Substitutions in a minibinder against an Activator of Hsp90 ATPase homolog 1-like protein

The target, an Activator of Hsp90 ATPase homolog 1-like protein from an unclassified Candidatus Kentron, or possibly one domain of it: MARSEENKVKITSPSNGDDVGKQVIVEGTSDITDGESHIWILVHPKLFIDQWWPQDKPIVDANGNWQVLIYIGQPQDVGLDFEIAVAAFSRNGESPILTYHDSGRRTGQWSPIPFPKGTTSEAHIVTVKKMHH

The starting design, a 77-residue minibinder: MTREELIAAVMRGFLQGKVRWGIVLVRDRVRSPELRREAEAVLADYEQAEREDPNIHPRPPHPGHFVRLRDIIRRMQ

Predicted complex (target, then binder):
């Protein structure tokens, strides 16, 4: 029976509407009830509608609190809005993210992906504005 | 090729990591000296940023450069 409670993830910092610089520590909570799912952070400029860049894997503590340092664009991107998303993904569902990282490390090309379909939680998205570099 | 088709081609290139290619494509198509100087400025800024950041982290490609190129394209003769 697939009746376990849905996994839950949430970004607690930054808040929706916050100003950010070239680096931001993204923090949040998680409640992973299936014992298998991994959380991932994805980012994109809002201009690039369904093109997402997976970030480094967050560090998750024993209580499900997590953080990851991400980079928000380049100096010429000041003034643009970015969306930061967190979701939990099944082992099969995270495969596009793993492929993204392997391809990027191997080739130096970090081509974006559509938001992966294999989530095991609702995604939580905050919008931030790059105000400085 | 229409201006909108050029904008779409540049966007596709940027999403494939071909940022320099997209900048050069626009530079080579503009005929106005003013717009050519603007495209050259985008190229110079791109190359400077690449020299200053030797660690390429997985992050969105240069949307600010795209916005500048899109503006140039829309102002082409």
């Amino acid at each position: 029976m697939a009746r376990s409670e849905e996994n839950k993830v949430k970004i607690t910092s930054p808040s929706n509407g916050d100003d950010v610089g070239k680096q931001v520590i993204v923090e949040g909570t998680s409640d992973i009830t299936d014992g298998e799912s991994h959380i991932w952070i994805l980012v994109h400029p809002k201009l690039f509608i369904d093109q997402w860049w997976p970030q480094d894997k967050p560090i998750v503590d024993a209580n499900g609190n997590w953080q990851v340092l991400i980079y928000i664009g380049q100096p010429q991107d000041v003034g643009l809005d970015f969306e930061i998303a967190v979701a939990a993904f099944s082992r099969n569902g995270e495969s596009p993210i793993l492929t993204y990282h392997d391809s990027g490390r191997r080739t130096g090309q970090w081509s974006p992906i559509p938001f992966p379909k294999g989530t095991t939680s609702e995604a939580h998205i905050v919008t931030v504005k790059k105000m400085h570099h | 090729m229409t201006r909108e088709e050029l904008i779409a081609a540049v966007m596709r290139g940027f999403l494939q990591g071909k940022v320099r290619w997209g900048i050069v494509l626009v530079r080579d198509r503009v005929r106005s000296p003013e717009l050519r100087r603007e495209a050259e400025a985008v190229l110079a800024d791109y190359e400077q940023a690449e020299r200053e950041d030797p660690n390429i982290h997985p992050r969105p490609p240069h949307p600010g450069h795209f916005v500048r190129l899109r503006d140039i394209i829309r102002r082409m003769q």

Much of the target site consists of loops, which present the aromatic rings of Phe48, Trp53 and Trp110 alongside polar Gln55 and Gln74. Strands contribute Pro45, Tyr71, Leu80 and Phe82, and helices add Gln76, Asp77 and Tyr100. All structures here are predicted, and each outcome comes from comparing computed interfaces, with nothing measured.

Step 1. Arg59Ala shortens a loop residue in the starting binder, which has no reliable pose from which to read contacts. The substitution is evaluated for its effect on binding, and the predicted call is neutral. Ala59 only grazes target Trp53 and Tyr71, and the starting design remains the current lead.

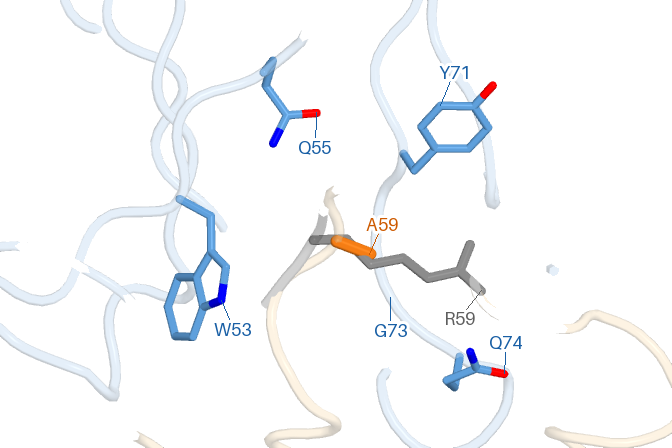
Arg59Ala is shown near target Trp53 and Tyr71, with the old side chain gray, the new one orange and target residues blue. Only one of the repeated predictions is pictured each time, with dashes for its possible hydrogen bonds; the text follows the consensus of the predictions, so the two can differ.

Step 2. Pro58Leu replaces the neighboring loop proline, whose contacts are likewise undefined. The takeaway is that predicted binding deteriorates. The variant cannot be placed reliably either, so contacts offer no explanation, and Pro58 stays.

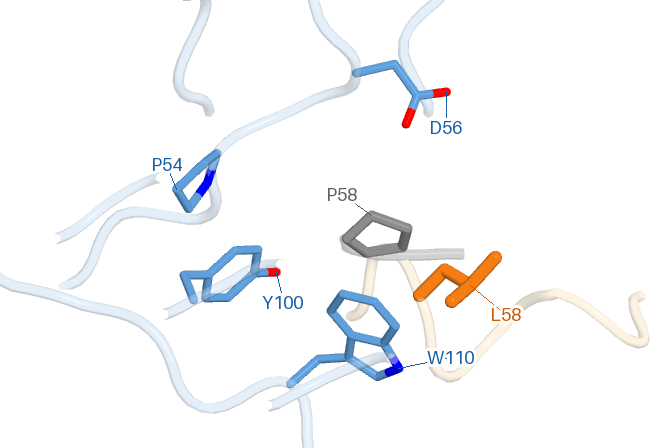
Pro58Leu is shown with target Pro54, Tyr100 and Trp110.

Step 3. His57Met, Pro60Phe and Pro63Tyr put large side chains into that loop and helix 4, at positions with no established partners. The variant's affinity is estimated to be lower than that of the current lead. The added hydrophobic surface yields no settled pose, and all three are dropped.

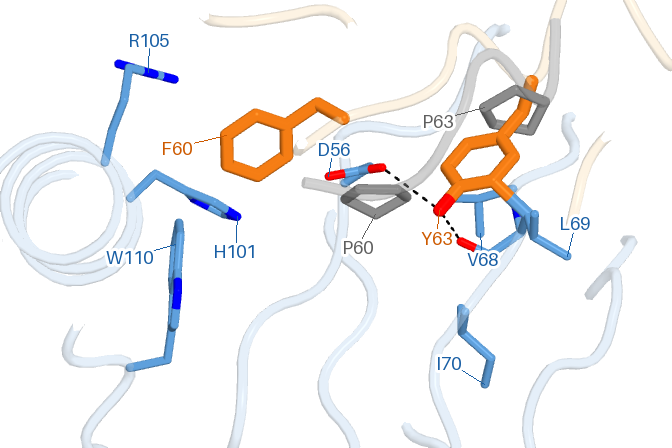
Pro63Tyr and Pro60Phe are shown with target Ile70, His101 and Trp110, the old binder overlaid on the new pose.

Step 4. Arg31Glu, Ile56Thr and His57Gly change three loop residues, again without assignable contacts. The variant is predicted to bind more strongly than the current lead and replaces it. A pose now emerges, with Thr56 and Gly57 brushing target Trp110 and Glu31 making no consistent contact. A less bulky loop may settle against the target more easily, though no single substitution can take the credit.

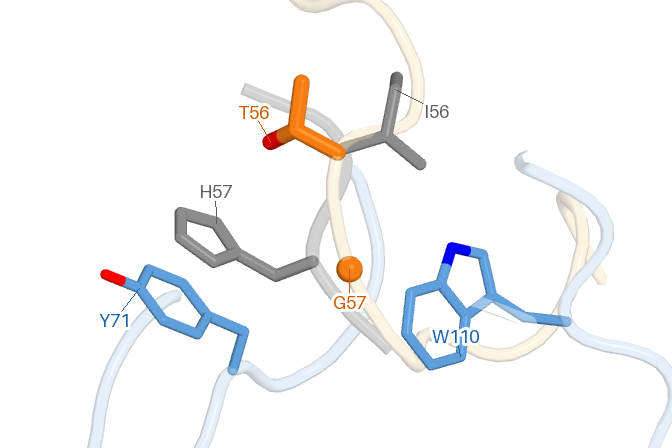
His57Gly and Ile56Thr are shown with target Tyr71 and Trp110.

Step 5. Met11Glu changes a helix 1 residue lying against target Phe48, and Arg68Asp reverses a helix 4 charge with no regular target partner. The computed affinity exceeds that of the current lead, and both are carried forward. Glu11 still rests on Phe48, presumably through its methylenes, while binder Arg59 gains a hydrogen bond to the backbone of target Gly73. The benefit may therefore be indirect.

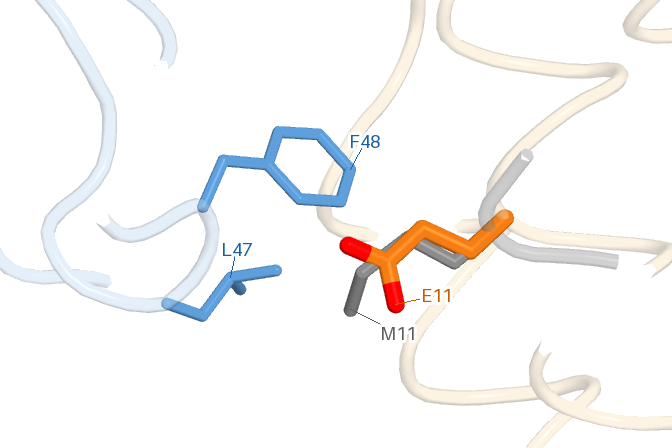
Met11Glu is shown with target Leu47 and Phe48.

Step 6. Thr56Phe, His62Glu and Gly64Leu come together. Thr56 skims target Trp110, His62 lies against target Gln74 with a backbone hydrogen bond, and Gly64 makes a backbone hydrogen bond to target Asp77. The set greatly weakens predicted binding and is discarded. No dependable pose remains; plausibly Glu62 is repelled by Asp77, or leucine crowds the close approach that glycine allows.

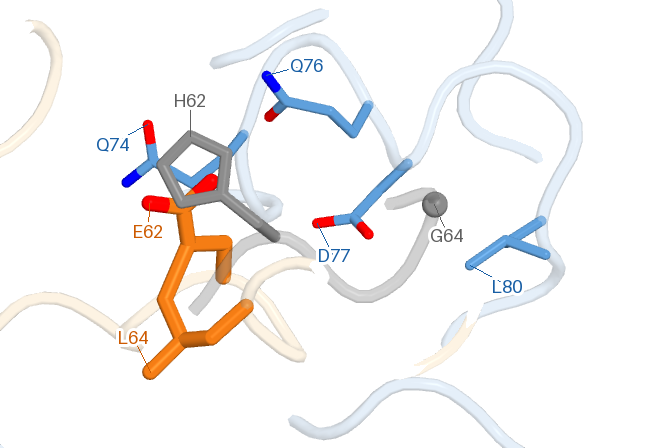
His62Glu and Gly64Leu are shown with target Gln74, Gln76 and Asp77.

Step 7. Pro58Tyr, Arg59Gln and Pro63Glu alter three interface residues. On the target, Pro58 meets Gln55, Tyr100 and Trp110, Arg59 meets Tyr71 and Gly73, and Pro63 nestles among Pro45, Phe48, Asp77 and Leu80. The computed call on binding is strongly unfavorable, and none is kept. The pose becomes uncertain. A carboxylate in a largely nonpolar pocket beside Asp77 is one likely cost.

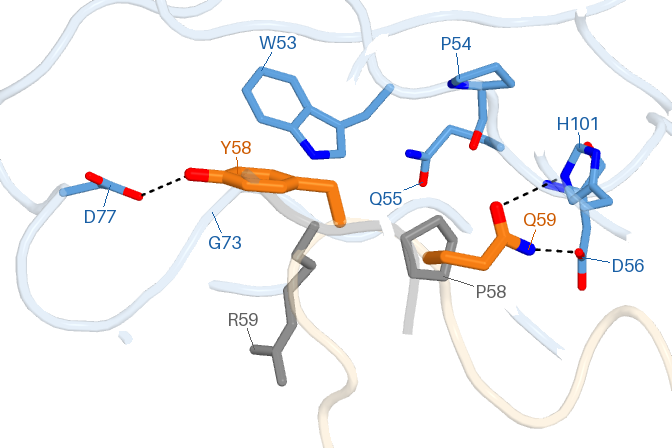
Pro58Tyr and Arg59Gln are shown with target Trp53, Gln55 and Gly73.

Step 8. Glu11Ala trims the side chain resting on target Phe48, and Gly17Asp charges a loop position just within reach of target Gln109. The takeaway is that modelled binding deteriorates sharply, so the current lead stands. The binder loses its defined placement, perhaps because alanine cannot cover Phe48 or because the loop needs glycine's flexibility.

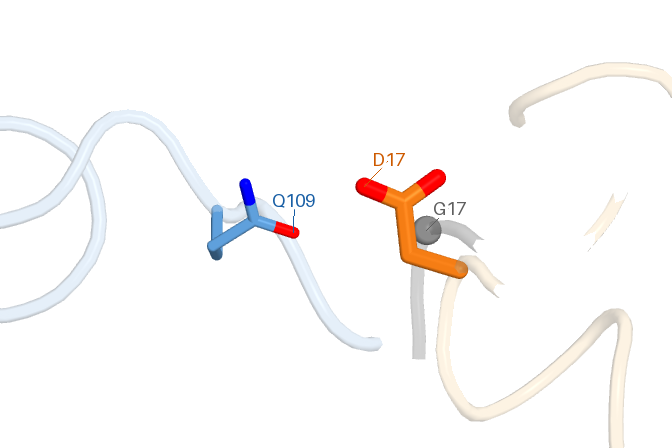
Gly17Asp is shown with target Gln109.

Step 9. Leu15Glu changes a helix 1 residue seated among target Phe48, Gln51, Trp53 and Pro112, while His62Leu changes a partner of target Gln74. Affinity is estimated to be far lower than that of the current lead, and both are rejected. There is no credible pose, and burying a charge against aromatic rings is a reasonable suspect.

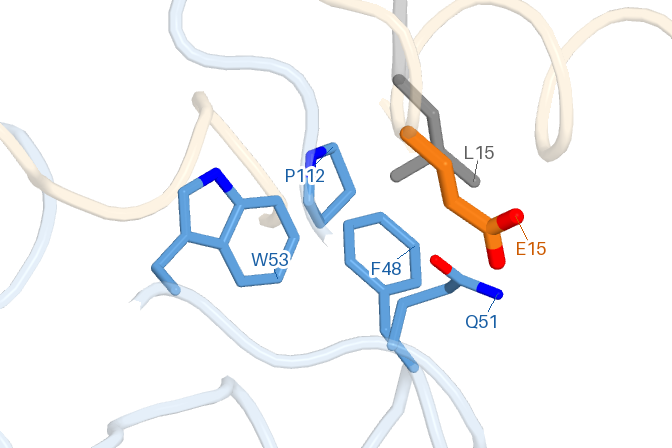
Leu15Glu is shown with target Phe48, Gln51, Trp53 and Pro112.

Step 10. Leu15Ser puts a small polar group in that same pocket, and Gly64Phe adds a ring at the backbone hydrogen bond to target Asp77. The variant is expected to bind much less strongly than the current lead and is set aside. Its placement is unresolved. Either an underfilled pocket or crowding at binder position 64 could account for this.

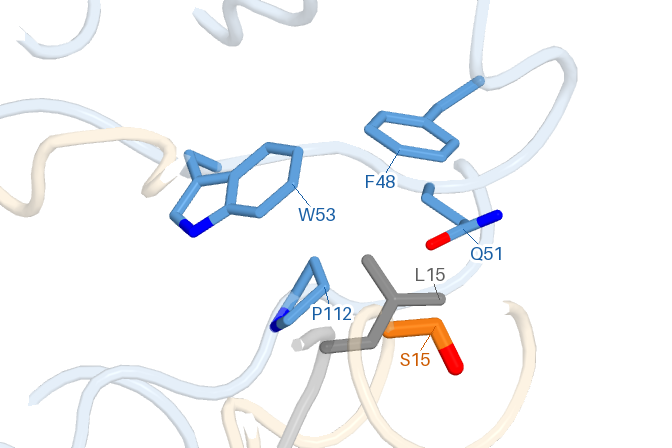
Leu15Ser is shown with target Phe48, Gln51, Trp53 and Pro112.

Step 11. His65Leu replaces a helix 4 imidazole that leans on target Gln76. The predicted affinity far exceeds that of the current lead, and this variant takes over. Leu65 touches the same glutamine, so the contacts alone do not explain the gain. An aliphatic side chain may fit its methylenes better, and leucine also favors a helix more than histidine does.

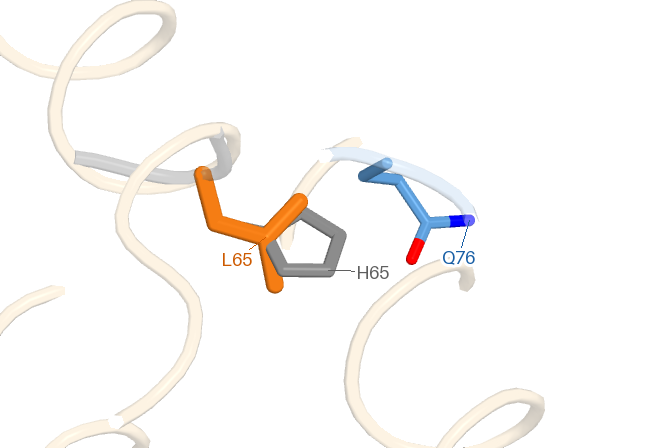
His65Leu is shown with target Gln76.

Step 12. Pro63Val changes the residue enclosed by target Pro45, Phe48, Asp77 and Leu80, and Leu65Gly removes the side chain on target Gln76. The pair greatly weakens modelled binding and is dropped. Val63 keeps those neighbors and adds a backbone hydrogen bond to Asp77, but Gly65 hardly reaches Gln76. Binder Ala49 now meets target Pro75, and binder Arg59 gains a backbone hydrogen bond to target Trp53. Lost leucine packing or a less stable helix 4 may outweigh these additions.

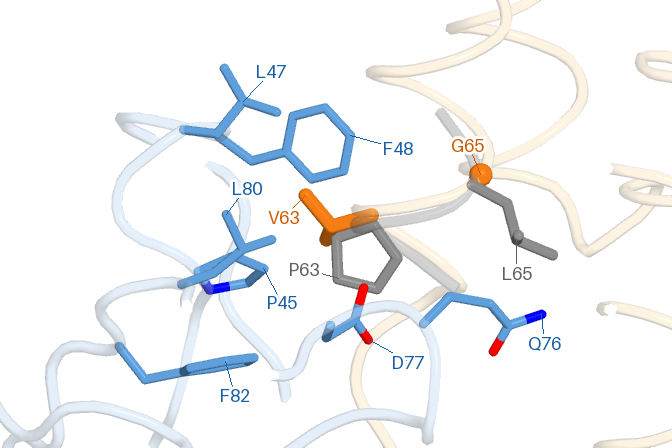
Pro63Val and Leu65Gly are shown with target Pro45, Gln76, Asp77 and Leu80.

Step 13. Glu11Trp, Asp45Gln in helix 3 and Pro58Arg alter residues touching, respectively, target Phe48, Gln76 and the patch of Gln55, Tyr100 and Trp110. Evaluated for binding, the set receives a strongly unfavorable prediction and is not retained. Without a trustworthy pose the cause is unclear, although it is another loss in which Pro58 is replaced.

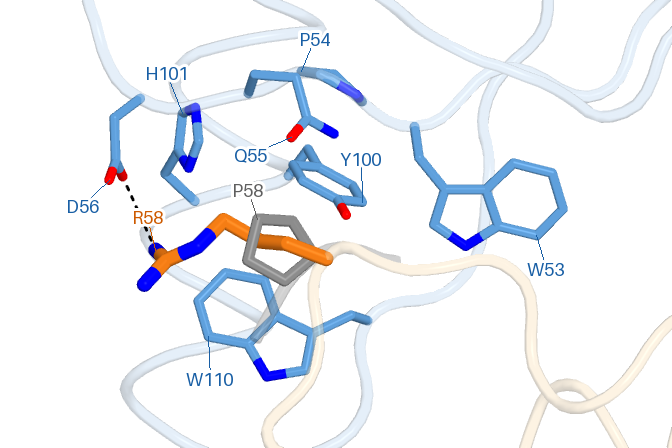
Pro58Arg is shown with target Gln55, Tyr100 and Trp110.

Step 14. Gly13Ala adds a methyl group in helix 1, at a position with no persistent target contact. The takeaway is that predicted binding holds steady. Ala13 does not engage the target either, which probably explains the indifference, and the current lead keeps glycine.

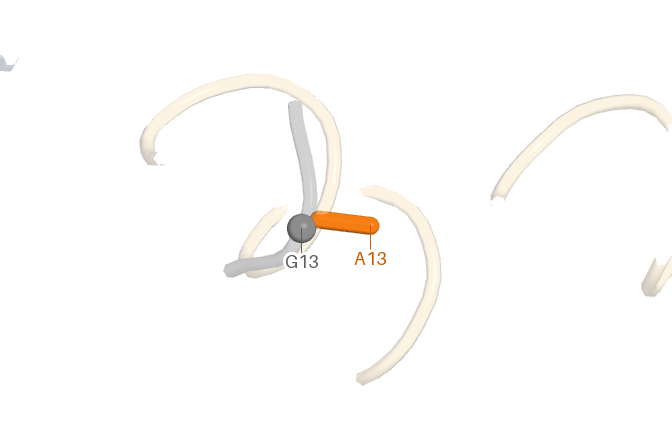
Gly13Ala is shown with no target residue close enough to draw.

Step 15. Gly22Ala in helix 2 accompanies Asp68Arg, which restores the original helix 4 residue; neither position is in regular contact with the target. Affinity is estimated to be higher than that of the current lead, and both are adopted. The new residues also stay off the interface, yet binder Arg59 gains a backbone hydrogen bond to target Trp53, binder His62 trades packing for a hydrogen bond to target Gln74, and binder Pro63 reaches target Phe82. A steadier or subtly shifted fold may be responsible, through either substitution.

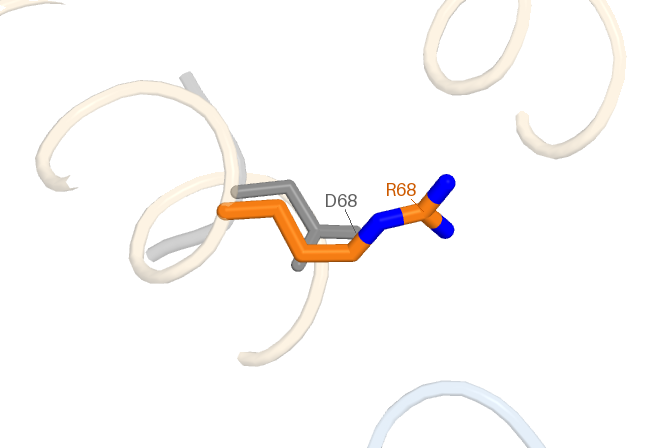
Asp68Arg is shown with no target residue close enough to draw.

Step 16. Ala9Leu in helix 1 and Gln48Arg in helix 3 enlarge two residues lacking stable target contacts. The variant is predicted to bind about as strongly as the current lead, which stays. Leu9 finds no partner and Arg48 merely brushes target Gln76, apparently too little to matter.

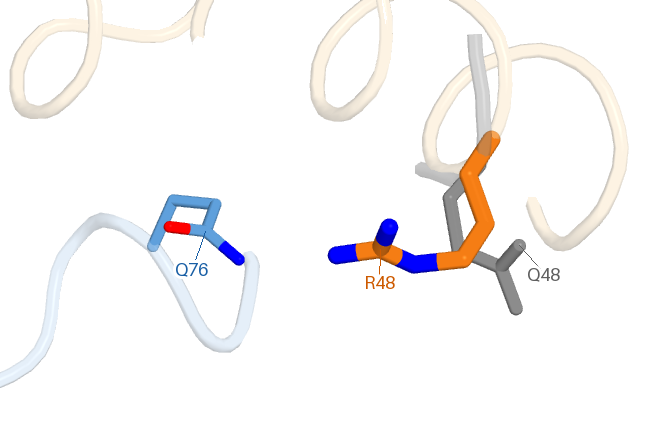
Gln48Arg is shown with target Gln76.

Step 17. Pro61Ile changes a loop residue lying on target Trp53, and Leu65Tyr changes the one against target Gln76. The computed affinity trails that of the current lead by a wide margin, and neither is kept. Ile61 scarcely meets Trp53, while Tyr65 stays on Gln76. Binder Asp53 and His62 lose hydrogen bonds to target Gln74, although His62 now rests against it and binder Pro60 reaches target Val43 and Phe82. This suggests a loop rearranged at a net cost.

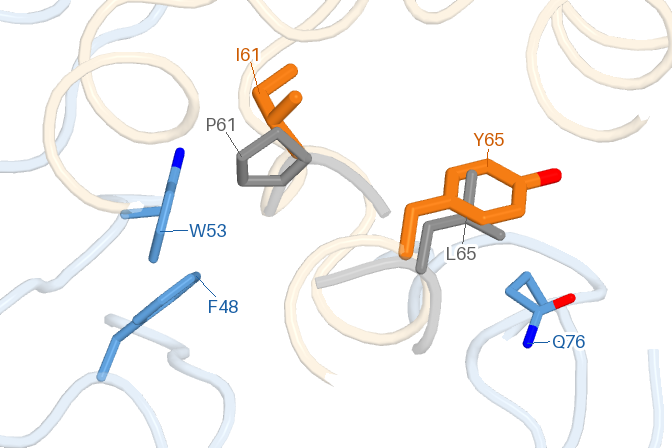
Pro61Ile and Leu65Tyr are shown with target Phe48, Trp53 and Gln76.

Step 18. Pro58Tyr, now alone, replaces the proline that sits against target Tyr100 and Trp110 and makes a backbone hydrogen bond to target Gln55. It weakens predicted binding, so proline stays. Tyr58 retains Gln55 and Trp110, hydrogen bonds to target Asp56 and touches target His101, but leaves Tyr100. Binder His62 regains packing against target Gln74, while binder Leu15, Asp53 and Pro63 lose their links to target Ser111, Gln74 and Phe82, respectively. Proline probably holds the loop in a shape that suits the wider interface.

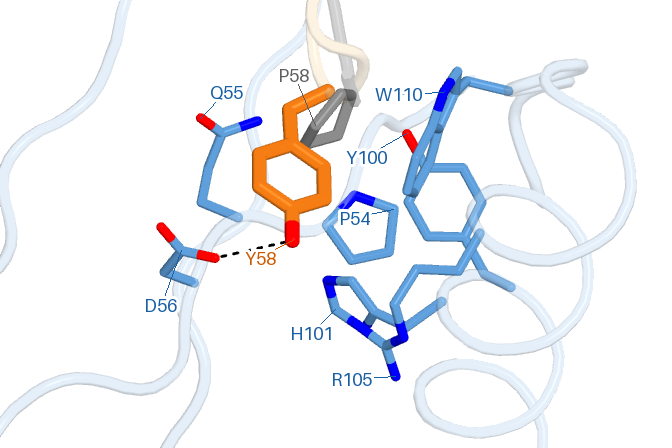
Pro58Tyr is shown with target Asp56, Tyr100, His101 and Trp110.

The best design overall is the one from step 15: MTREELIAAVERGFLQGKVRWAIVLVRDRVESPELRREAEAVLADYEQAEREDPNTGPRPPHPGLFVRLRDIIRRMQ

It carries Met11Glu, Gly22Ala, Arg31Glu, Ile56Thr, His57Gly and His65Leu. Its interface is modelled with confidence, and its predicted binding is far better than that of the starting design.

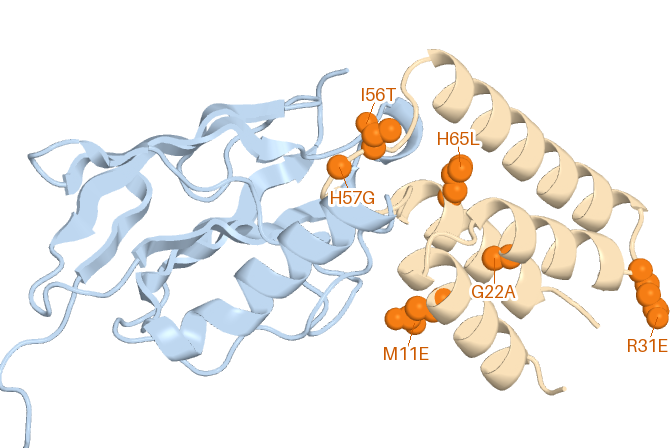
The whole final complex shows the target in pale blue and the binder in pale orange, with side chains that differ from the start as orange spheres.

Against this target, the predictions favor a proline-rich binder loop laid across the aromatic surface: Pro58 on target Tyr100 and Trp110, and Pro60 and Pro61 on target Trp53. In helix 4 they favor Pro63 among target Pro45, Leu80 and Phe82, a small Gly64 bonded through the backbone to target Asp77, and aliphatic Leu65 on target Gln76. Binder Leu15 supplies a hydrophobic side chain between target Phe48 and Trp53, with binder Glu11 and Phe66 also covering Phe48. Polar links complete the modelled interface, as binder Asp53 forms a salt bridge with target Lys22 and joins binder His62 in hydrogen bonding to target Gln74.

The preferences for Pro58 and Leu65 are the clearest, since single substitutions support them; the others are inferred from combined changes or contacts alone. The predictions disfavor replacing the binder's interface prolines, making position 15 polar or adding bulk at position 64, and they can penalize a variant that gains new contacts while giving up existing ones.